# Mutations in a minibinder against TrkA

A lone glutamate was the only acidic residue at the binding site on Trk system potassium uptake protein TrkA, a surface formed by strands, helices and loops. Every gain, loss or tie described here, like every structure, was computed rather than measured.

Target sequence: MKSVLLIGLGRFGRHMAGKLNEMNHEVLAIDINAQRVNDVLPVVTSAQIGDSTNENFIASLGVRNFDLCVVAIGDNFQSSLETVALLKDYGAPFVVARANRDVHAKFLLRNGADQVVYPEKEMAIRAAVKYSSDNVFDYIELTGDYSIYEVPIPRAWVGKTLVELSVRTKYHISVMALRHGSHLDPLPRPDHVFQEDETMLILGANKDLTKFILRK

Starting 69-residue minibinder: SEDFDYFVRRDFLPKFLAELQRIFREEFGATIRQVGERFAVEKDDGGRGTLEVEPLPDKKVYRVDLRLD

This is the structural model for those sequences.
């Protein structure tokens, strides 16, 4: 259980509030729009109508006492930057801010955000990889350089084992898990024999994953 | 004068009020005391305030309205 300050209750903020509630976190939800605040009351522990660029308003929140502060302001570049700066001025231990442009992300970090999320870019990249690729079932970026893909078992691997294929040394990727239907095996044995109807979750550097996925 | 308007889930209300007392003591020089079923708000400079706590119609959420004069 964590105490979370969530500022900005547009679509991103509302979904985040719902998930944080599902995880049994205490949430103080903030928006300048009264209707947005009213809409989240069933899924937060407290809420407040207010302007997060106002210093006295931020002071009233007890910012230093939250484990996590989230700035989910999406439609006002300047307000999001000002809010991040004020949160850090008032001792916010950890600030995650939503960006809507690359330059916005850069300035959020410079103004004190500890982490930035850029949902439109992240989801656009995920969707491009997933739906334009015949051999990709899912995609998750872990860092800027490393990702997880869900891909089918290569035809040449069917009937062979993990240890036999030397996947790490040959392809520079790690097979993290295997999926058969709805069943996920997160701890595949080295002597597991690959089946054609399986998929695998592979971890690696983006360049190595791209080479693997694009190969024939 | 300043107005602070909160909506607090019923089961969180005691903890929220305790935090509110501490925050306003520290940040605004305001002492919030519970006197029976009501609240008294006094500022260090001799000013006053009000704190009203009342349920919304569904009684699952409470409105907390704090004003510093």
């Amino acid at each position: 259980m964590k105490s979370v300050l969530l500022i900005g209750l547009g679509r991103f903020g509302r979904h985040m509030a719902g998930k944080l509630n599902e995880m049994n976190h205490e949430v103080l939800a903030i928006d300048i729009n009264a209707q947005r605040v009213n809409d989240v009351l069933p899924v937060v522990t407290s809420a407040q109508i207010g302007d997060s660029t106002n210093e006295n308003f931020i002071a009233s929140l007890g910012v230093r006492n939250f484990d996590l502060c989230v700035v989910a302001i999406g439609d006002n570049f300047q307000s999001s930057l000002e809010t991040v700066a004020l949160l850090k001025d008032y001792g916010a231990p950890f600030v995650v801010a939503r960006a809507n442009r690359d330059v916005h992300a850069k300035f959020l970090l410079r103004n004190g955000a500890d982490q930035v999320v850029y949902p439109e870019k992240e989801m656009a990249i995920r969707a491009a990889v997933k739906y334009s690729s015949d051999n990709v079932f899912d995609y998750i970026e872990l860092t800027g350089d490393y990702s997880i893909y869900e891909v089918p078992i290569p035809r040449a691997w069917v009937g062979k084992t993990l240890v036999e294929l030397s996947v790490r040394t040959k392809y520079h990727i790690s097979v993290m898990a295997l999926r058969h239907g709805s069943h996920l095996d997160p701890l595949p044995r080295p002597d597991h024999v690959f089946q054609e109807d399986e998929t695998m979750l592979i971890l690696g550097a983006n360049k190595d994953l791209t080479k693997f996925i694009l190969r024939k | 004068s300043e107005d602070f308007d909160y909506f607090v889930r019923r089961d969180f209300l005691p903890k929220f009020l305790a935090e509110l007392q501490r925050i306003f003591r520290e940040e605004f020089g305001a002492t919030i005391r519970q006197v029976g079923e009501r609240f008294a708000v006094e500022k260090d400079d001799g000013g006053r305030g009000t704190l009203e706590v009342e349920p919304l119609p569904d009684k699952k959420v409470y409105r907390v309205d704090l004003r510093l004069d």

In the starting model, the backbones of binder F7 and R9 hydrogen-bonded to those of target A47 and T45, respectively. The binder's first helix ran from target E26, which formed a salt bridge with binder K15, to target N56, A59 and S60. Each mutant was made from and compared with the reference, the best design up to that point, initially the starting sequence.

## 1. F to I at position 28

Changing F to I at position 28, in the first helix, left the mutant about level with the reference. The ring had rested on target N56, A59 and S60, whereas isoleucine made no lasting contact. New contacts, including those of binder E27 with target R64 and N65, may have compensated. F28 was retained.

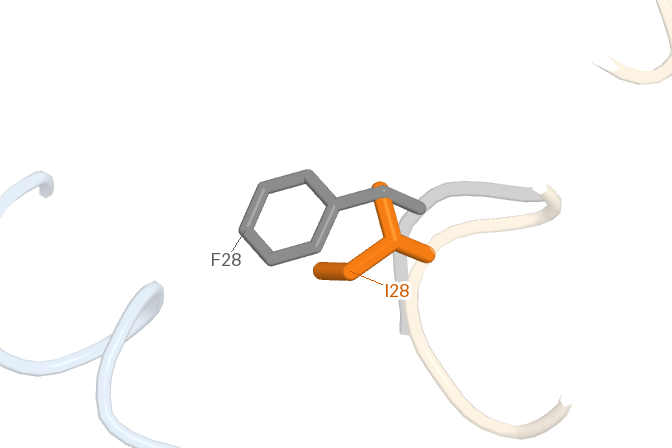
F to I at position 28, with the old binder overlaid on the new pose, the old side chain gray and the new orange; target residues, blue elsewhere, were too distant to draw. The close-ups each come from a single predicted structure, whose polar contacts are dashed; the description keeps to bonds found in a majority of the models.

## 2. F to R at position 12

The mutant carrying F to R at position 12 scored below the reference. Early in the first helix, F12 had lain against target E26 and T45. Although arginine could in principle pair with that glutamate, the mutant had no reliable placement and was dropped.

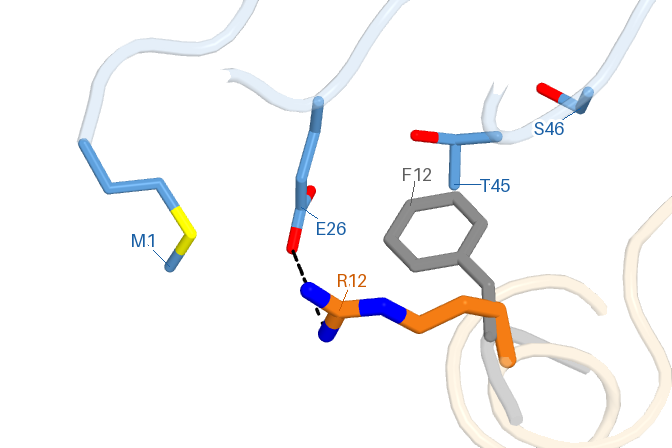
F to R at position 12, with target M1, E26, T45 and S46.

## 3. F to D at position 12

With F to D at position 12, the design came out far behind in the prediction. Its pose was uncertain, but aspartate would both remove the ring from target T45 and bring a negative charge toward target E26. Repulsion may explain why it fared worse than arginine.

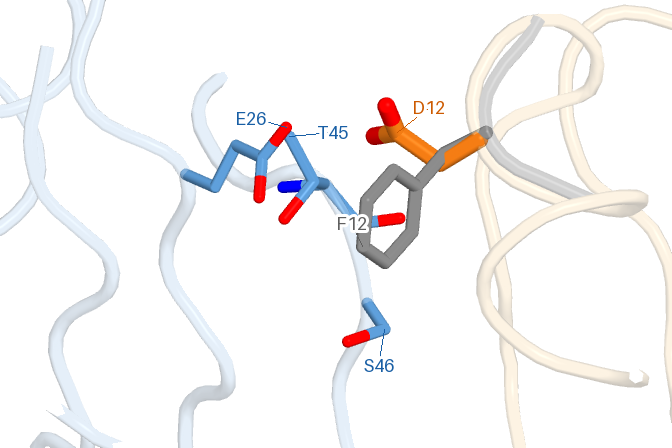
F to D at position 12, overlaid on the reference pose, with target E26, T45 and S46.

## 4. I to L at position 23

Mutating I to L at position 23 made little difference, and the reference stood. This helix residue had touched target S60 and G62; leucine kept only G62, and binder F24 also lost target S60. Similar size and hydrophobicity probably made the exchange tolerable.

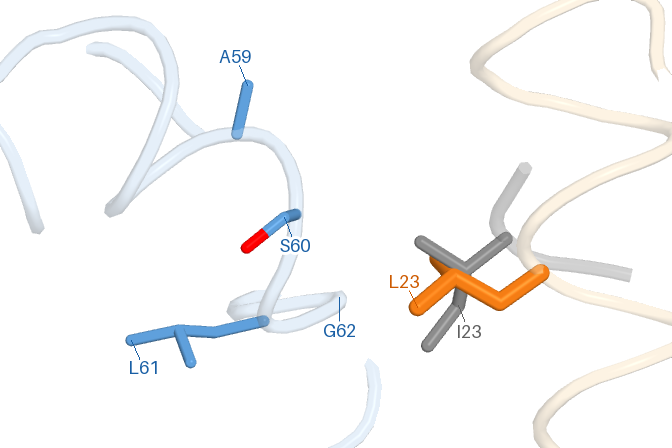
I to L at position 23, with target A59, S60, L61 and G62.

## 5. F to Q at position 12

The change of F to Q at position 12 came out behind the reference. No dependable binding geometry emerged. Glutamine is uncharged, so the decline suggested that the ring's flat surface against target E26 and T45 mattered in itself.

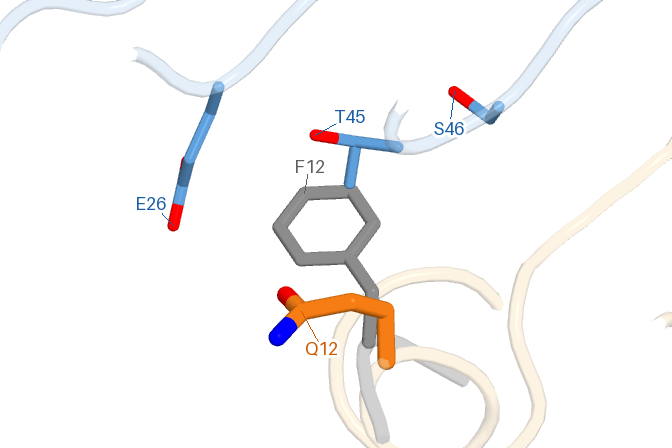
F to Q at position 12, with target E26, T45 and S46.

## 6. Y to L at position 6

Y to L at position 6, in the first strand, scored far below the reference. Tyrosine had leaned on target Q48, and the mutant could not be placed with confidence. Leucine, though hydrophobic, may have lacked the broad face needed to cover that glutamine.

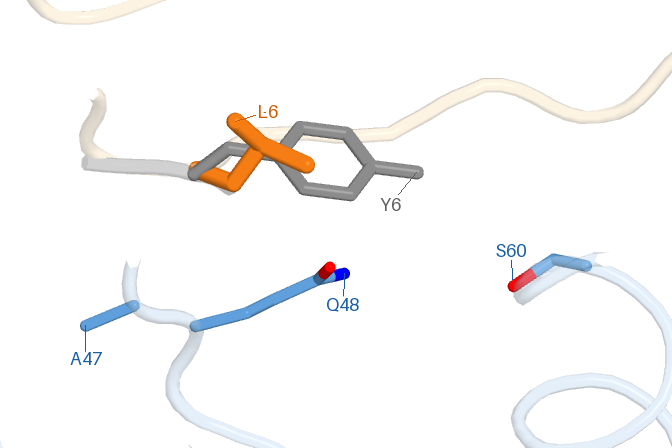
Y to L at position 6, with target A47, Q48 and S60.

## 7. D to E at position 5 and Y to E at position 6

Together, D to E at position 5 and Y to E at position 6 fell far behind in the prediction. Binder D5 had only grazed target A47, Q48 and I49, while Y6 had packed against Q48. The new pose was unresolved. Loss of the tyrosine was a plausible cause, although the two mutations were not separated.

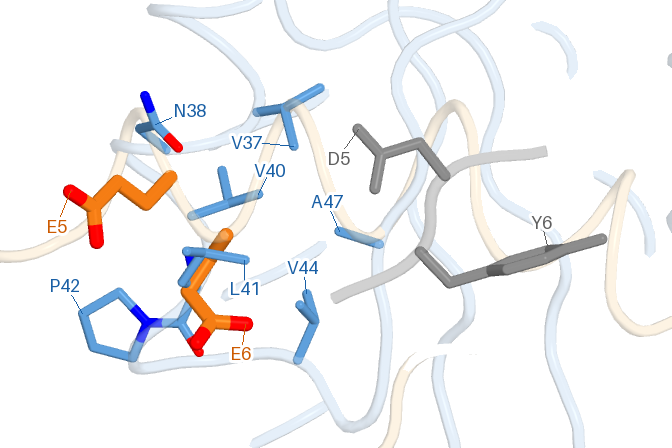
D to E at position 5 and Y to E at position 6, overlaid on the reference pose, with target residues including V37, L41 and A47.

## 8. F to H at positions 4 and 12

The mutant with F to H at both positions 4 and 12 roughly tied with the reference and was not kept. Binder F4 had packed against target S60, but H4 merely brushed it and Q48. H12 preserved the contacts with target E26 and T45, consistent with a preference for a flat ring that arginine, aspartate and glutamine could not meet.

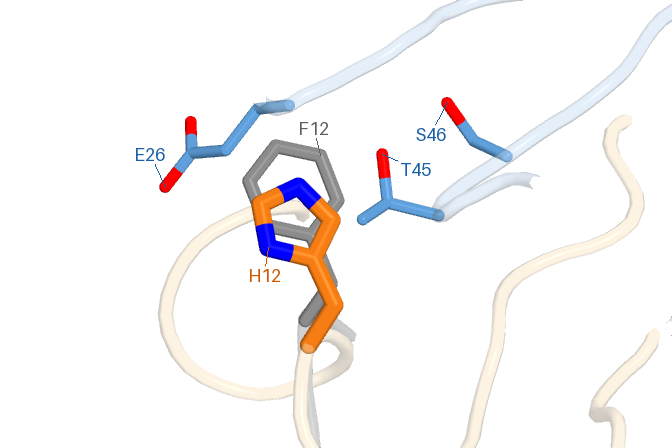
F to H at position 12, with target E26, T45 and S46.

## 9. E to D at position 2 and F to D at position 28

Combining E to D at position 2 with F to D at position 28 put the mutant far below the reference. Both original residues had contacted target N56, and no trustworthy pose remained. Shortening the glutamate or placing a charge where the ring had packed could each have been costly.

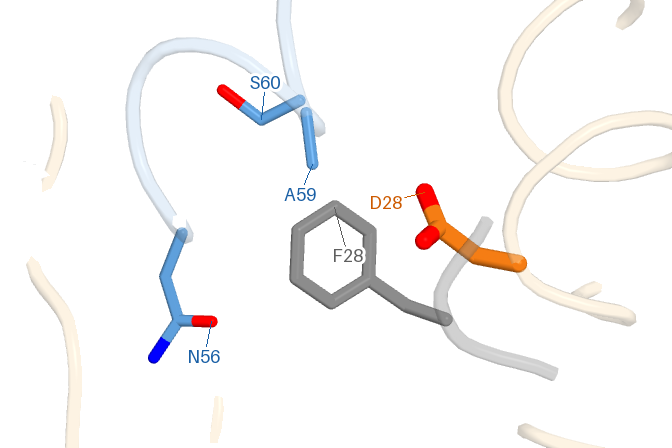
F to D at position 28, with target N56, A59 and S60.

## 10. E to M at position 2

E to M at position 2 scored far above the reference, and this mutant replaced it. In the first strand, glutamate had both touched and hydrogen-bonded to target N56; methionine kept the packing alone. No added contact explained the gain, but an uncharged side chain may have been cheaper to withdraw from water.

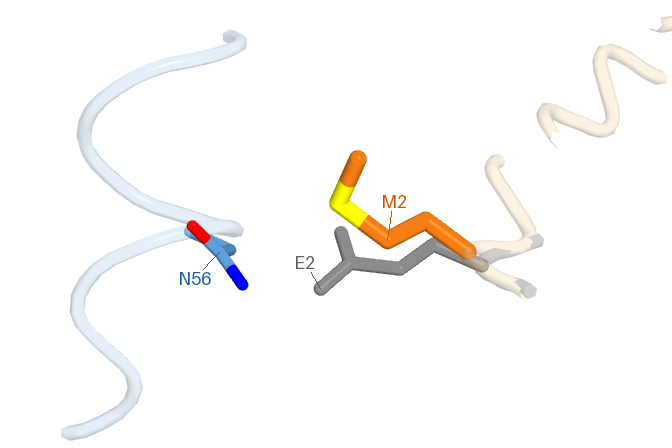
E to M at position 2, with target N56.

## 11. R to Y at position 9 and I to Y at position 23

With R to Y at position 9 and I to Y at position 23, the mutant came out far behind. Binder R9, in the loop before the first helix, had held target T45 through packing and a backbone bond, while I23 had met target S60 and G62. The mutant's placement was unreliable. Either bulky ring might have disturbed the fit.

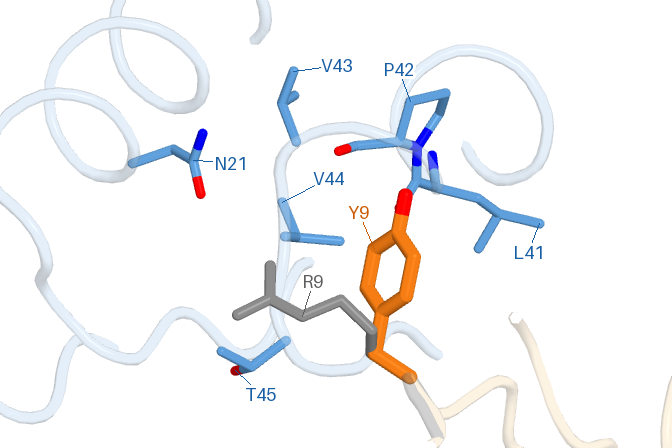
R to Y at position 9, overlaid on the reference pose, with target residues including N21, V44 and T45.

## 12. F to I at position 4

Substituting F to I at position 4 scored below the reference. Packing against target S60 gave way to glancing contact with it and Q48, and binder M2, V8 and I23 lost target N56, S46 and S60, respectively. Histidine had been tolerated here in a double mutant despite similarly light contact, so a ring may have helped seat the strand.

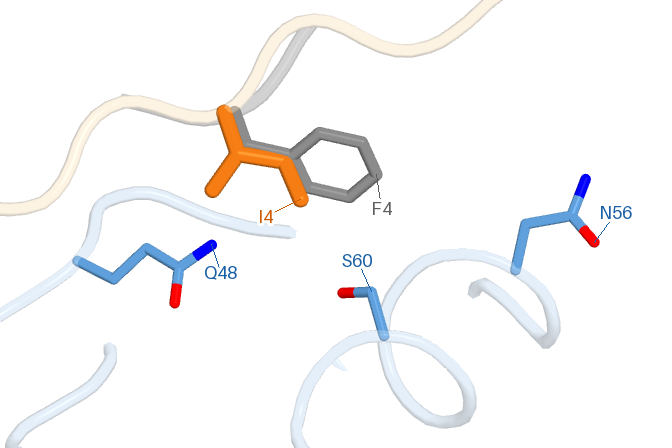
F to I at position 4, with target Q48, N56 and S60.

## 13. R to P at position 10 and E to A at position 27

R to P at position 10 with E to A at position 27 came out ahead, and both entered the reference. Binder E27 had skimmed target A59 and Y90, whereas alanine settled against A59. Position 10 made no stable target contact before or after, though proline can suit the start of a helix. Binder K59 and V61 also reached target L41. Neither mutation could be credited alone.

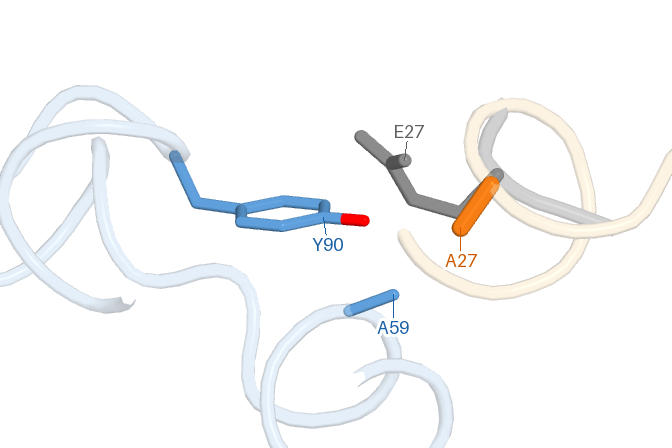
E to A at position 27, with target A59 and Y90.

## 14. R to F at position 9

The mutant bearing R to F at position 9 scored far below the reference. Arginine had contacted target T45, but phenylalanine yielded no convincing pose. As with the tyrosine-containing mutant, a rigid ring may have fitted poorly where the backbones paired.

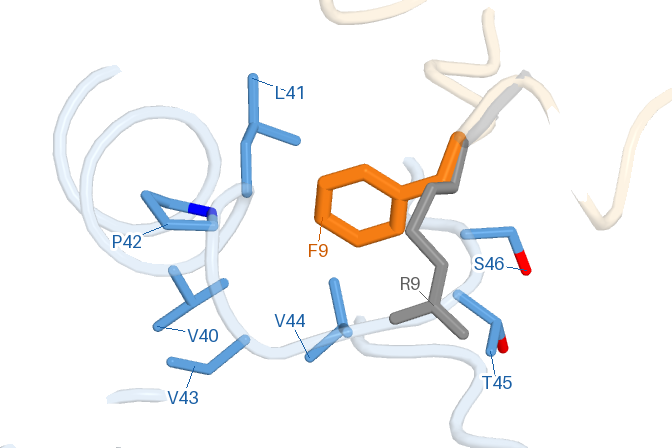
R to F at position 9, overlaid on the reference pose, with target V40 through S46.

## 15. K to R at position 43

K to R at position 43 scored about even with the reference and was not adopted. Neither side chain, on the binder's third strand, engaged the target steadily, and the positive charge was conserved.

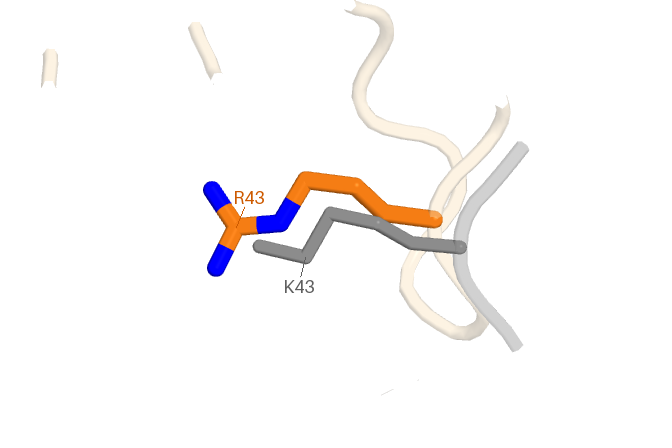
K to R at position 43, with no target residue near enough to draw.

## 16. L to R at position 20

Changing L to R at position 20 scored above the reference and was kept. Leucine, in the first helix, had made no persistent target contact, whereas arginine hydrogen-bonded to the backbone of target L61. Its length and donor groups probably let it reach a carbonyl that leucine could not use.

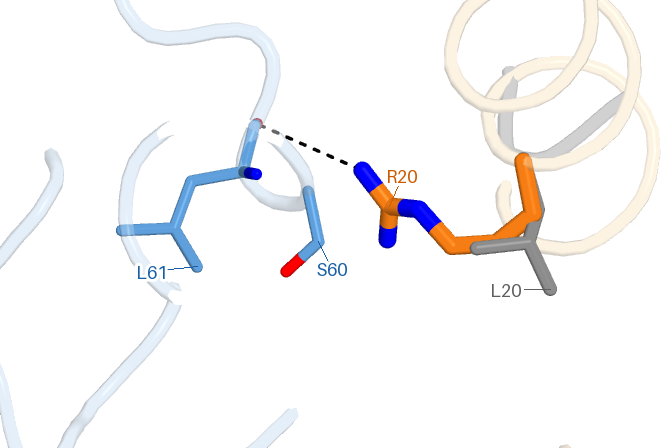
L to R at position 20, with target S60 and L61.

## The final design and what the predictions favored

The best design combined E to M at position 2, R to P at position 10, L to R at position 20 and E to A at position 27. It scored far above the start, with a confidently predicted interface.

Final sequence: SMDFDYFVRPDFLPKFLAERQRIFREAFGATIRQVGERFAVEKDDGGRGTLEVEPLPDKKVYRVDLRLD

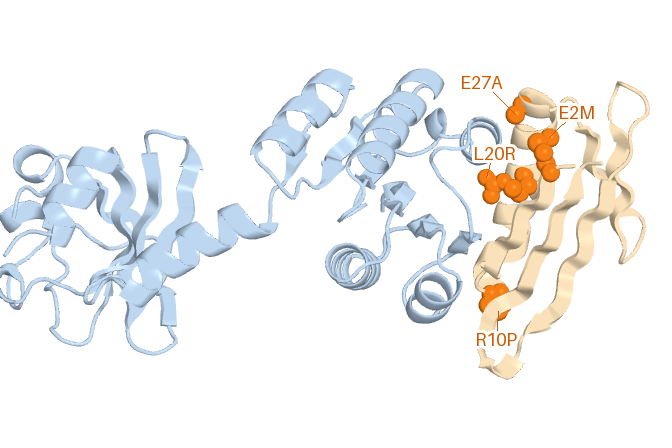
The final complex, with the target pale blue, the binder pale orange and side chains differing from the start as orange spheres.

The predictions favored a binder whose backbone paired with target A47 and T45 through positions 7 and 9, supported by rings at positions 4, 6 and 12 against target S60, Q48 and the E26/T45 patch, respectively. They also favored methionine at position 2 beside target N56, arginine at positions 9 and 20, and proline at 10 together with alanine at 27. Salt bridges joined binder K15 to target E26 and binder E26 to target R64, though neither was tested by mutation.

Binder positions 23 and 28 each tolerated a hydrophobic exchange. The changes to avoid were nonaromatic residues at positions 4, 6 and 12, especially an acid facing target E26, an aromatic residue at position 9, and paired aspartates at positions 2 and 28.